# Fitting a nanobody to an acyl carrier protein

The target is an acyl carrier protein from Siphonobacter, or possibly one domain of it. The site is a mostly helical surface where glutamates lie among polar and hydrophobic side chains.

Target sequence: MKTSVNHLISSLKKLLNKSFYVYSSVRLNHSFKKDYGLTYQELCELTNELEHLTGQEIAEPSLRSIDTVGDLINAFRSAPLPLQATAVSVPLR

Starting binder, a 115-residue nanobody: QVQLQESGGGLVQAGGSLRLSCAASGSGVDIRLLTWYRQAPGKQREWVATMFRRGLLFYASSVEGRFTLSRDNAKNTVYLQMNSLKPEDTAVYYCNLFLRGRHYWGQGTQVTVSS

The two are predicted to dock like this:
């Protein structure tokens, strides 16, 4: 199952509101630093919470290059899901 | 309920080394996002280094190449190895754990680098 863009944006909006006091609308071209005033440390905190919610870990190069909401969404859409349905009879590569 | 304890600070001559420890204890502790800050007298607290997940390490430009993060999972402890110390590194060093939406802070450990 791929993570829904709408689900990601909804979760991001809630986190920005409750944890970072950002009350504006969320748009794909908004920069976390320039438009929301987040430090890089706060972006790591935000990413950590989203990874917990989705069960994903985004790739390290993507994390280092995130500037906009769109960048974050793309990073999660590109990350493999840690799908662990109990399909233990099928060898994993 | 989560507690952090910094240790390993002290007085050292310029060019010397120290290893700081941040030991985390308490129910539900999981070190996933741990950050070192420092505060010199009369200055604002500044970011030093961050360990994210098990091996993503980020350093302030002023310490990169000289400071190294590592961890001991069995002890729930993160280390900051500080080499080639300079008088400018003199500060109280604090660790911060971000866990389940909350920040936990230690009490700090003093590092003093004499010339």
């Amino acid at each position: 199952m791929k993570t829904s863009v709408n689900h990601l944006i909804s979760s991001l909006k809630k986190l920005l509101n409750k944890s970072f006091y950002v009350y504006s609308s969320v748009r794909l071209n908004h920069s976390f630093k320039k438009d929301y005033g987040l430090t890089y440390q706060e972006l790591c905190e935000l990413t950590n919470e989203l990874e917990h919610l989705t069960g994903q870990e985004i790739a390290e190069p993507s994390l280092r290059s995130i500037d906009t909401v769109g960048d974050l969404i793309n990073a999660f859409r590109s990350a493999p899901l840690p799908l662990q349905a109990t399909a233990v009879s099928v060898p994993l590569r | 309920q989560v507690q952090l304890q910094e240790s390993g600070g002290g007085l050292v001559q310029a060019g010397g080394s120290l290893r700081l420890s941040c030991a985390a204890s308490g129910s539900g502790v999981d070190i996933r996002l741990l950050t070192w800050y420092r505060q010199a007298p009369g200055k604002q607290r500044e970011w030093v280094a961050t360990m994210f997940r098990r091996g993503l390490l980020f350093y302030a430009s002023s310490v990169e190449g000289r400071f190294t993060l590592s961890r001991d999972n069995a002890k729930n402890t993160v280390y900051l190895q500080m080499n080639s110390l300079k008088p400018e590194d003199t500060a109280v060093y604090y660790c911060n754990l971000f866990l389940r939406g909350r920040h936990y802070w230690g009490q700090g450990t003093q590092v003093t680098v004499s010339s």

Numbering runs sequentially along each chain, without an antibody scheme. The structures are computed, and every effect on binding is a prediction, not a measurement.

Each variant is compared with the working design, initially the starting nanobody. Its swaps are kept only if predicted binding improves.

## 1. F52W+L57V

Problem: In the binder's CDR2 loop, F52 rests against target T47, N48 and L63, while L57 grazes target R64. After F52W+L57V, does the binder bind more or less avidly?

Solution: Less avidly, the prediction suggests. No reliable binding pose emerges. Tryptophan may be too bulky here, though valine could also contribute.

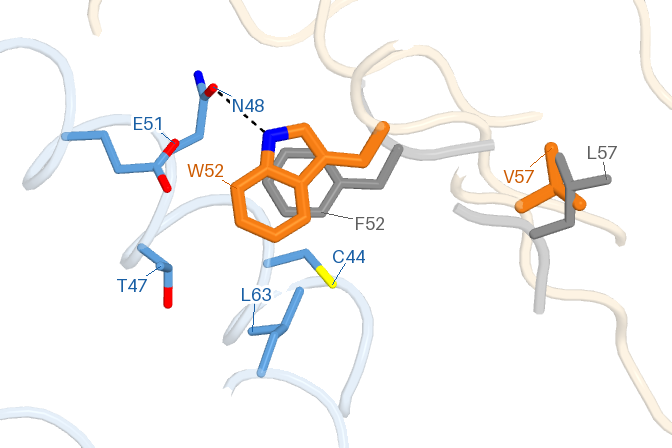
F52W+L57V near target T47, N48 and L63, with old side chains gray, new ones orange and target residues blue. Here and below, any dashes link polar atoms that lie close in one sampled model; some don't hold up in repeat predictions, and the text doesn't count them.

## 2. R32N+L33T

Problem: In CDR1, binder R32 hydrogen-bonds to target N48 and forms salt bridges with E51 and E57. Its neighbor L33 lies against target C44 and E45. Is R32N+L33T a neutral change for binding?

Solution: No, it's predicted to be detrimental, and the placement becomes uncertain. Asparagine lacks arginine's charge and reach, and threonine offers less nonpolar surface than leucine. Either loss could matter.

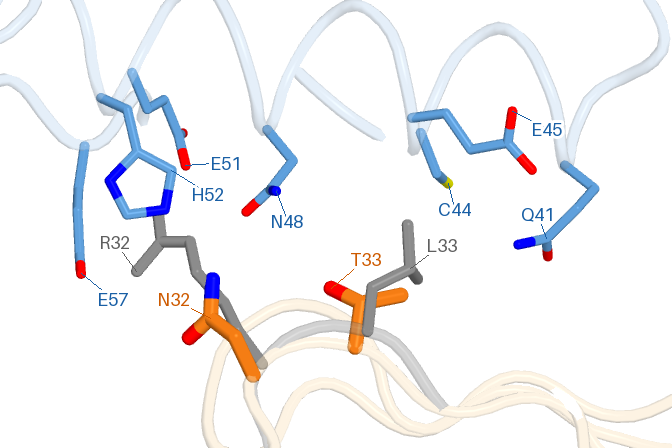
R32N+L33T overlaid on the earlier pose, near target C44, E45, N48, E51 and E57.

## 3. R53L+F58H

Problem: In CDR2, binder R53 pairs with target E51, leans on E57 and hydrogen-bonds to the I58 backbone. Binder F58 meets target Y40 and R64. Does R53L+F58H weaken or strengthen the association?

Solution: Weakens it, in the model, leaving no dependable pose. Leucine cannot make arginine's polar bonds, and histidine may be too polar to replace phenylalanine.

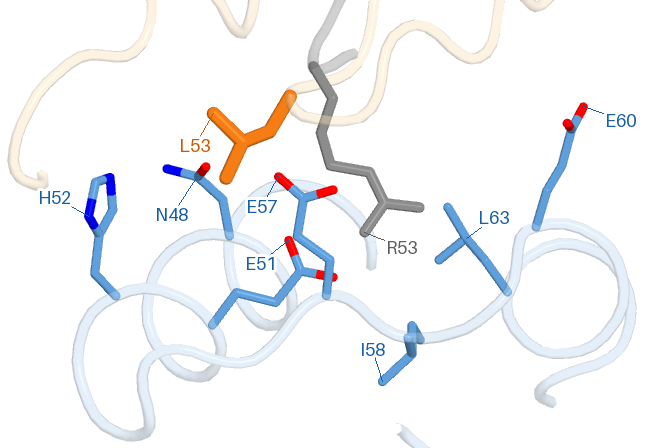
R53L overlaid on the earlier pose, near target E51, E57 and I58.

## 4. F52L+F58Y

Problem: Binder F52 covers target T47, N48 and L63, and binder F58 covers Y40 and R64. Does F52L+F58Y make binding more or less avid?

Solution: Less avid, by prediction. With no settled pose, the cause is unclear: leucine gives up a flat ring, while tyrosine adds a hydroxyl that may not fit.

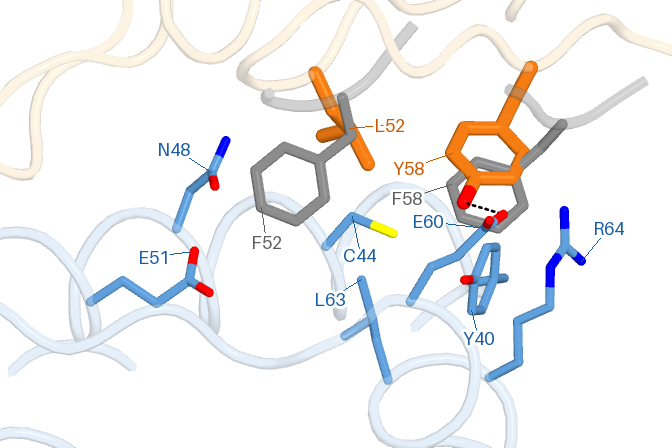
F52L+F58Y near target Y40, N48, L63 and R64.

## 5. R32K+L33F

Problem: Binder R32 bonds with target N48, E51 and E57, and binder L33 touches C44 and E45. Is R32K+L33F neutral?

Solution: No, it's expected to be detrimental, and the pose is unresolved. Lysine keeps the charge but lacks arginine's broad hydrogen-bonding tip. Phenylalanine might also crowd the helix.

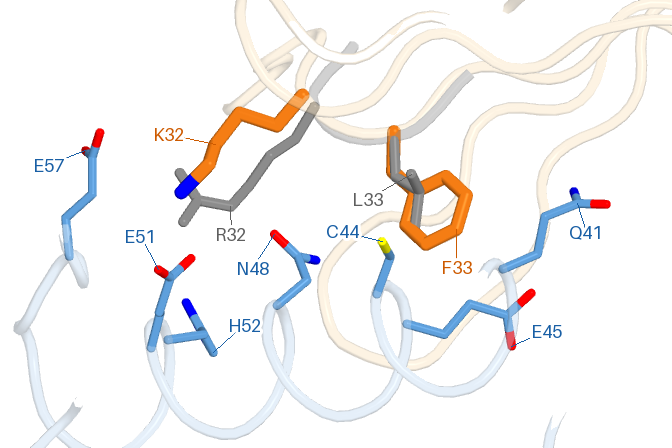
R32K+L33F near target C44, E45, N48, E51 and E57.

## 6. R32M+F58V

Problem: Binder R32 reaches target N48, E51 and E57, while binder F58 sits against Y40 and R64. Does R32M+F58V weaken or strengthen the association?

Solution: Weakens it greatly, as computed, with no trustworthy pose. Methionine is long but uncharged and valine is small, so salt bridges and ring packing probably disappear together.

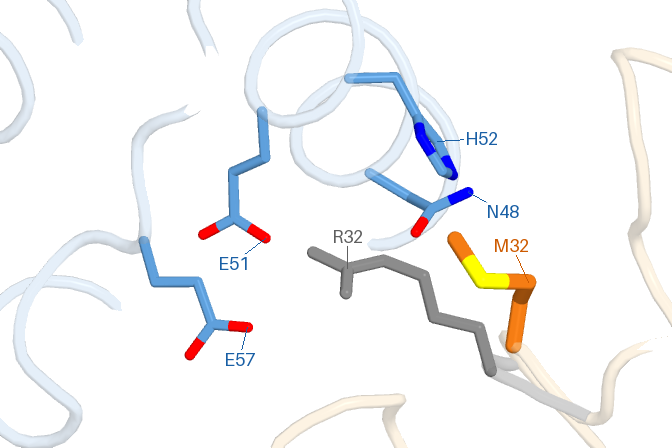
R32M overlaid on the earlier pose, near target N48, E51 and E57.

## 7. R32P+R53Q

Problem: Binder R32 and R53 both pair with target E51 and contact E57. After R32P+R53Q, is binding more or less avid?

Solution: Much less avid, the model suggests, and it finds no convincing arrangement. This acidic patch loses both positive partners, and proline may also distort CDR1.

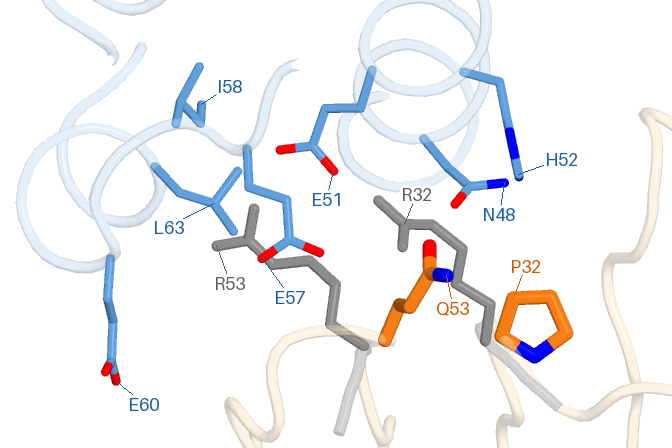
R32P+R53Q overlaid on the earlier pose, near target N48, E51, E57 and I58.

## 8. T50R+F98R

Problem: Binder T50, in CDR2, hydrogen-bonds to target Q41. Binder F98, in CDR3, lies against target E45 and E49. Is T50R+F98R neutral?

Solution: No, it's predicted to be strongly detrimental, with no reliable pose. Positive charge might seem suited to an acidic surface, but these long side chains may lack room.

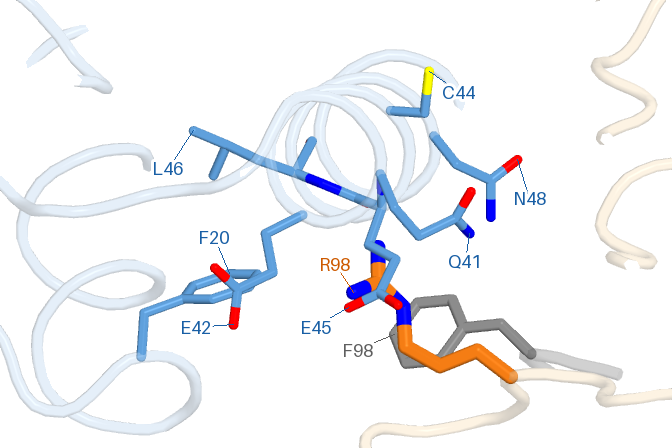
F98R overlaid on the earlier pose, near target Q41, E42 and E45.

## 9. F52V+L57I

Problem: Binder F52 contacts target T47, N48 and L63, and binder L57 only brushes R64. Does F52V+L57I weaken or strengthen the association?

Solution: Weakens it, according to the model, which cannot place the binder firmly. Valine probably underfills the ring's space, although isoleucine's effect cannot be separated out.

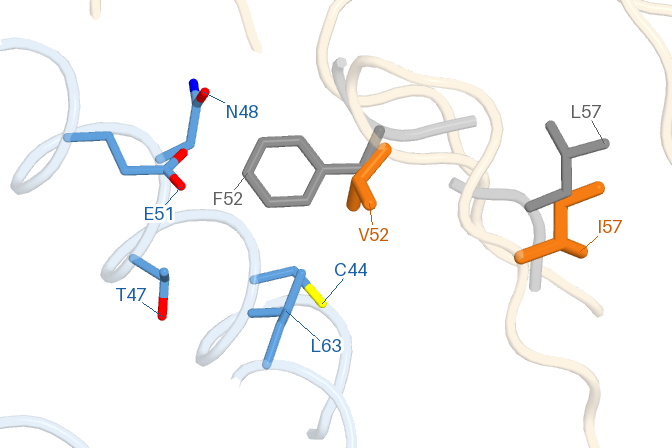
F52V+L57I near target T47, N48 and L63.

## 10. F52H+L56H

Problem: In CDR2, binder F52 faces target T47, N48 and L63, and binder L56 rests on E60. Does F52H+L56H make binding more or less avid?

Solution: Far less avid, by prediction, and no clear pose remains. Polar histidines may be poor substitutes where hydrophobic side chains cover the target.

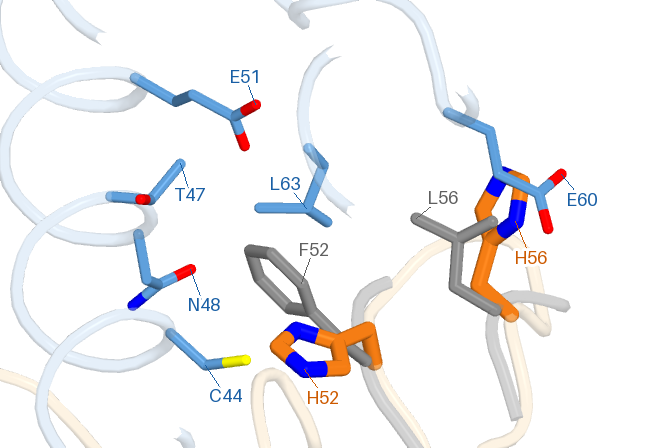
F52H+L56H overlaid on the earlier pose, near target T47, N48, E60 and L63.

## 11. F52Y+G101L

Problem: Binder F52 lies on target T47, N48 and L63, while G101 in CDR3 scarcely reaches target E49. Is F52Y+G101L neutral?

Solution: No, it's predicted to be beneficial, and this becomes the working design. Y52 keeps the ring's contacts, adds target C44, and hydrogen-bonds to E51 and the N48 backbone. L101 settles against target L15 and E49, while binder F98 loses E49. Tyrosine seems to preserve the fit while adding polar bonds, and leucine supplies packing that glycine cannot. Either may drive the gain.

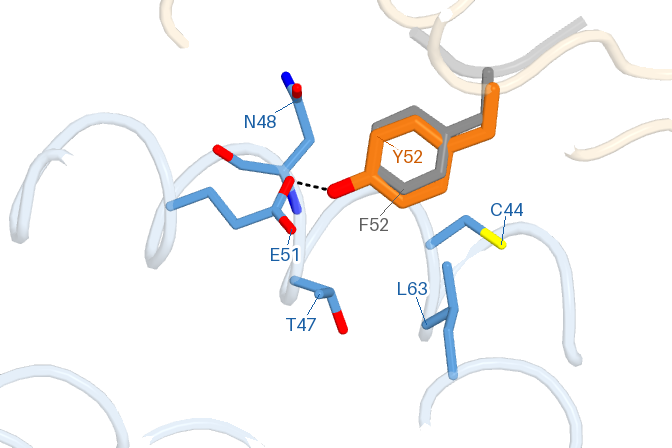
F52Y near target C44, T47, N48, E51 and L63.

## 12. L33I+L56N

Problem: Binder L33 touches target C44 and E45. Binder L56 now contacts target E60, L63 and R64, with a backbone hydrogen bond to E60. Does L33I+L56N weaken or strengthen the association?

Solution: Weakens it sharply, as modeled, leaving the pose uncertain. Asparagine likely sacrifices hydrophobic packing, and isoleucine's branch near the backbone may fit poorly.

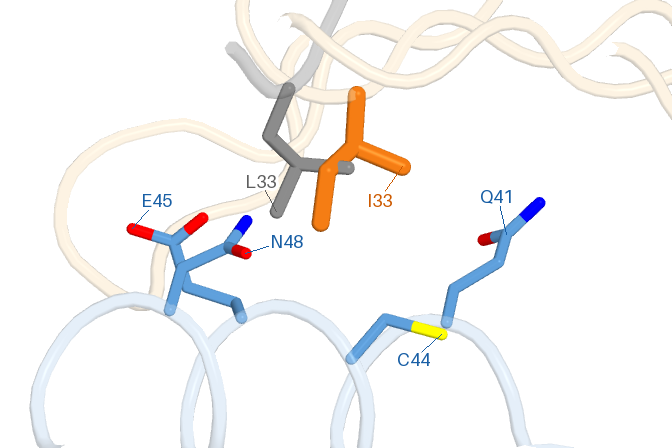
L33I near target C44, E45 and N48.

## 13. G28D+L56F

Problem: Binder G28, in CDR1, has no lasting target contact. Binder L56 lies against target E60, L63 and R64. After G28D+L56F, is binding more or less avid?

Solution: Apparently neither; predicted binding looks about the same, so neither swap is kept. D28 makes no lasting contact either. F56 covers the same residues without the backbone hydrogen bond, and binder R32 gains packing against target N48. A larger hydrophobic side chain appears tolerated at position 56.

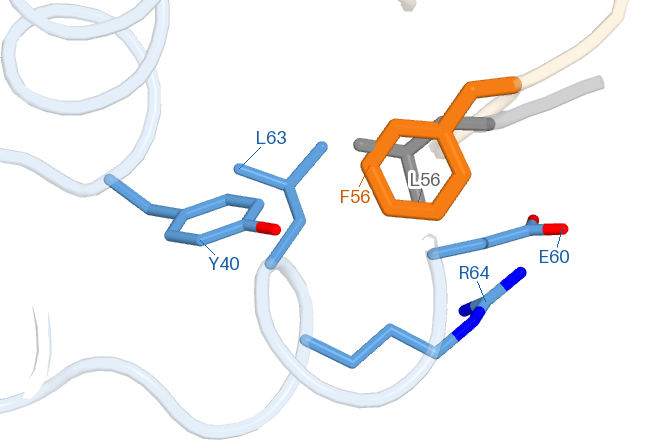
L56F near target Y40, E60, L63 and R64.

## 14. G55S+L56F

Problem: In CDR2, binder G55 just grazes target E60, and L56 contacts E60, L63 and R64. Is G55S+L56F neutral?

Solution: No, it's computed to be beneficial, and both swaps join the working design. S55 hydrogen-bonds to target E60. F56 lacks the old backbone bond but extends its packing to target Y40. Binder T50 gains packing on target Q41, while Y52 loses T47. The contrast with variant 13 hints that serine helps, though that variant also carries G28D.

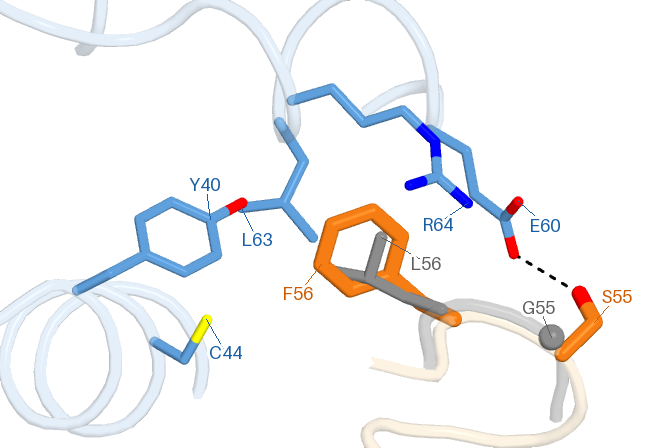
G55S+L56F near target Y40, E60, L63 and R64.

## 15. G28D+R100F

Problem: Binder G28 makes no steady contact, while R100 in CDR3 rests against target H52 and hydrogen-bonds to it. Does G28D+R100F weaken or strengthen the association?

Solution: Weakens it, the prediction says. D28 still has no partner, and F100 only skims target E49. Losing the H52 interaction is the likelier cause, since G28D also appears in a neutral variant.

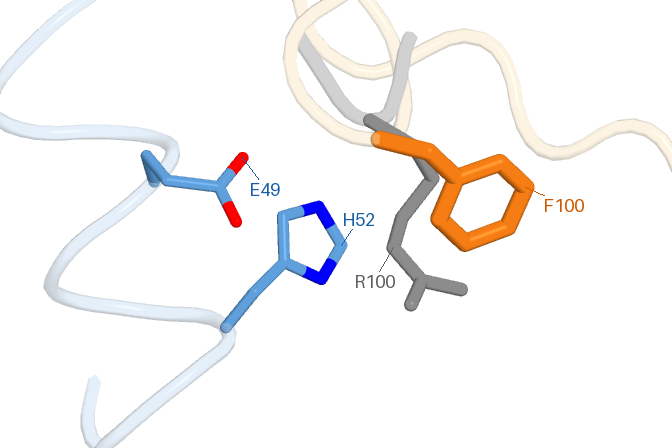
R100F near target E49 and H52.

## 16. Y52N+F58W

Problem: Binder Y52 contacts target C44, N48 and L63 and hydrogen-bonds to E51 and the N48 backbone. Binder F58 now sits on target Y40 and C44. Does Y52N+F58W make binding more or less avid?

Solution: Much less avid, as computed, with no credible pose. Asparagine probably cannot match tyrosine's reach and packing, while tryptophan may overfill position 58.

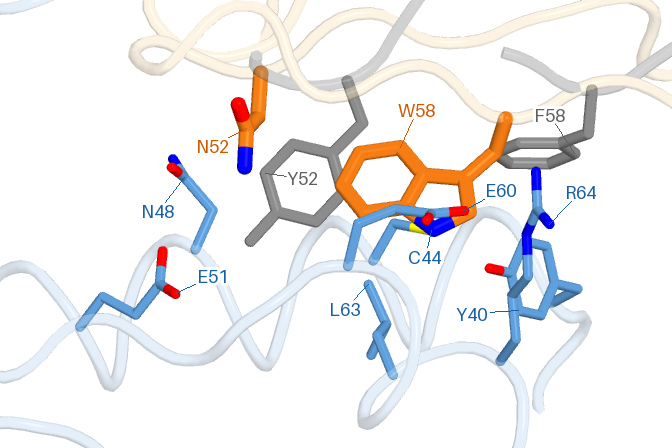
Y52N+F58W near target Y40, C44, N48, E51 and L63.

## 17. R32H+T35I

Problem: Binder R32 bonds with target N48, E51 and E57, and binder T35, also in CDR1, hydrogen-bonds to Q41. Is R32H+T35I neutral?

Solution: No, it's predicted to be detrimental. The new histidine hardly reaches target N48 and makes no salt bridges. I35 touches target Q41 but has no hydroxyl to bond with it. Both polar losses plausibly contribute.

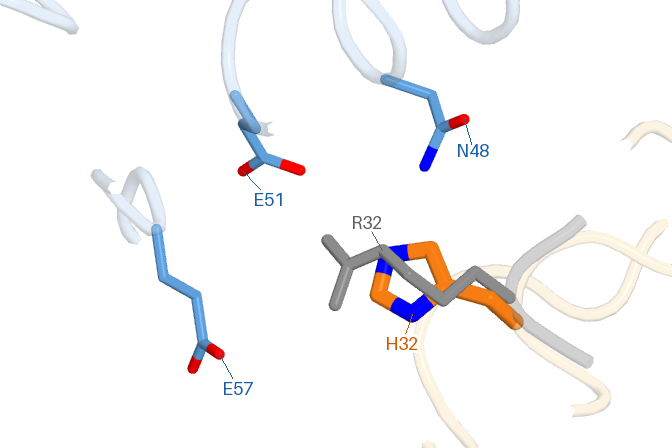
R32H near target N48, E51 and E57.

## 18. R53L+F58I

Problem: Binder R53 engages target E51, E57 and the I58 backbone, while binder F58 covers Y40 and C44. Does R53L+F58I weaken or strengthen the association?

Solution: Weakens it greatly, in the model. Binder L53 retains only packing against target E57, and the new isoleucine only target Y40. Binder Y52 regains target T47, but T50 loses its packing on Q41. Lost polar bonds and reduced coverage probably add up.

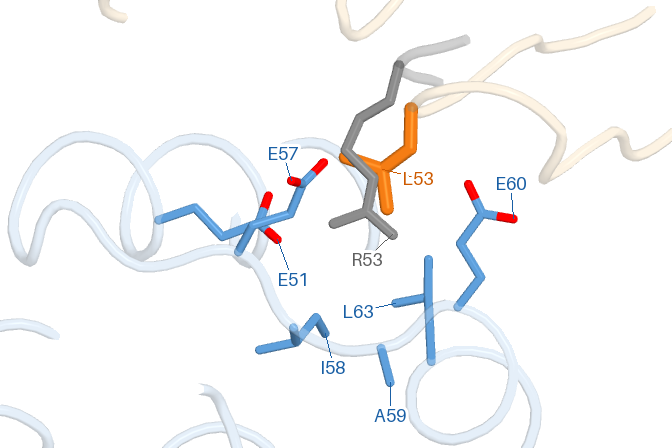
R53L near target E51, E57 and I58.

## 19. L57T+F98N

Problem: Binder L57 lightly touches target R64, and binder F98 rests on E45. After L57T+F98N, is binding more or less avid?

Solution: More avid, the model suggests, so both swaps are kept. T57 has no steady contact, while N98 hydrogen-bonds to target E45. Binder F58, R100 and L101 gain packing on target Q41, E49 and E45 respectively. Binder T50 loses its hydrogen bond to Q41, and L101 leaves target L15. A compact amide may suit E45 and let neighbors settle closer, but threonine's share is unknown.

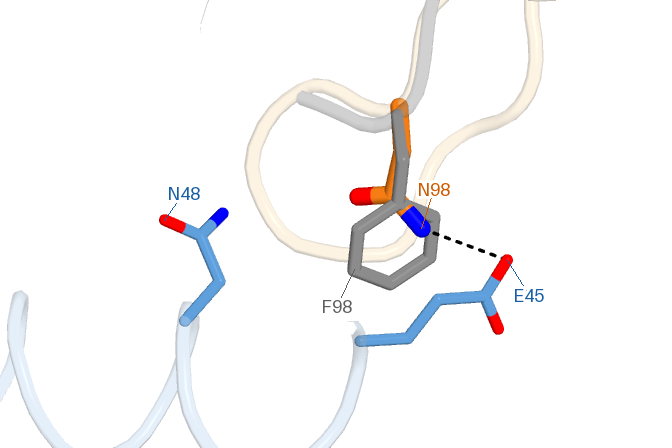
F98N near target E45 and N48.

## What the target wants from a binder

The best design overall is variant 19, carrying F52Y+G55S+L56F+L57T+F98N+G101L. It is predicted to bind far better than the start, with a confidently modeled interface.

Final sequence: QVQLQESGGGLVQAGGSLRLSCAASGSGVDIRLLTWYRQAPGKQREWVATMYRRSFTFYASSVEGRFTLSRDNAKNTVYLQMNSLKPEDTAVYYCNLNLRLRHYWGQGTQVTVSS

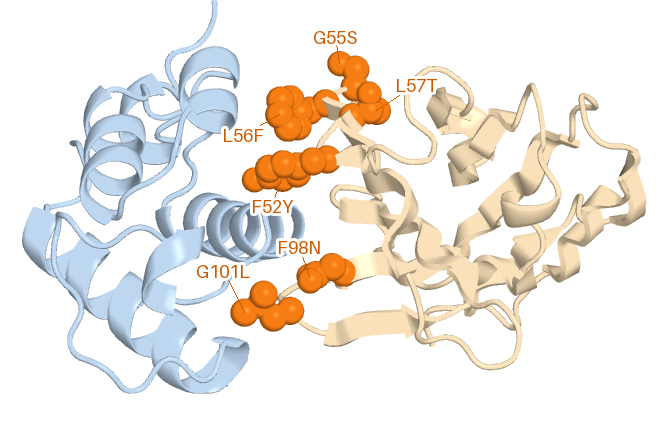
The final complex, with the target pale blue, the binder pale orange and side chains that differ from the start as orange spheres.

The predictions favor arginines at binder positions 32 and 53, facing target E51 and E57, and at 100, facing E49 and H52. They favor an aromatic CDR2: binder Y52 combines packing on target C44, N48 and L63 with hydrogen bonds, while F56 and F58 cover the area around target Y40. Leucine suits binder position 33, beside target E45 and N48, and position 101, which ends up against target F20, E45 and E49.

Small polar side chains complete the fit, with binder T35 bonding to target Q41 and N98 to E45. S55 and T57 arrive in improved variants, but neither is a steady contact in the final model.

The predictions disfavor replacing those arginines or F58, putting anything tried other than tyrosine or phenylalanine at binder position 52, making position 56 polar, and adding arginines at 50 and 98 together. Because every variant pairs swaps, these preferences for individual positions remain inferences.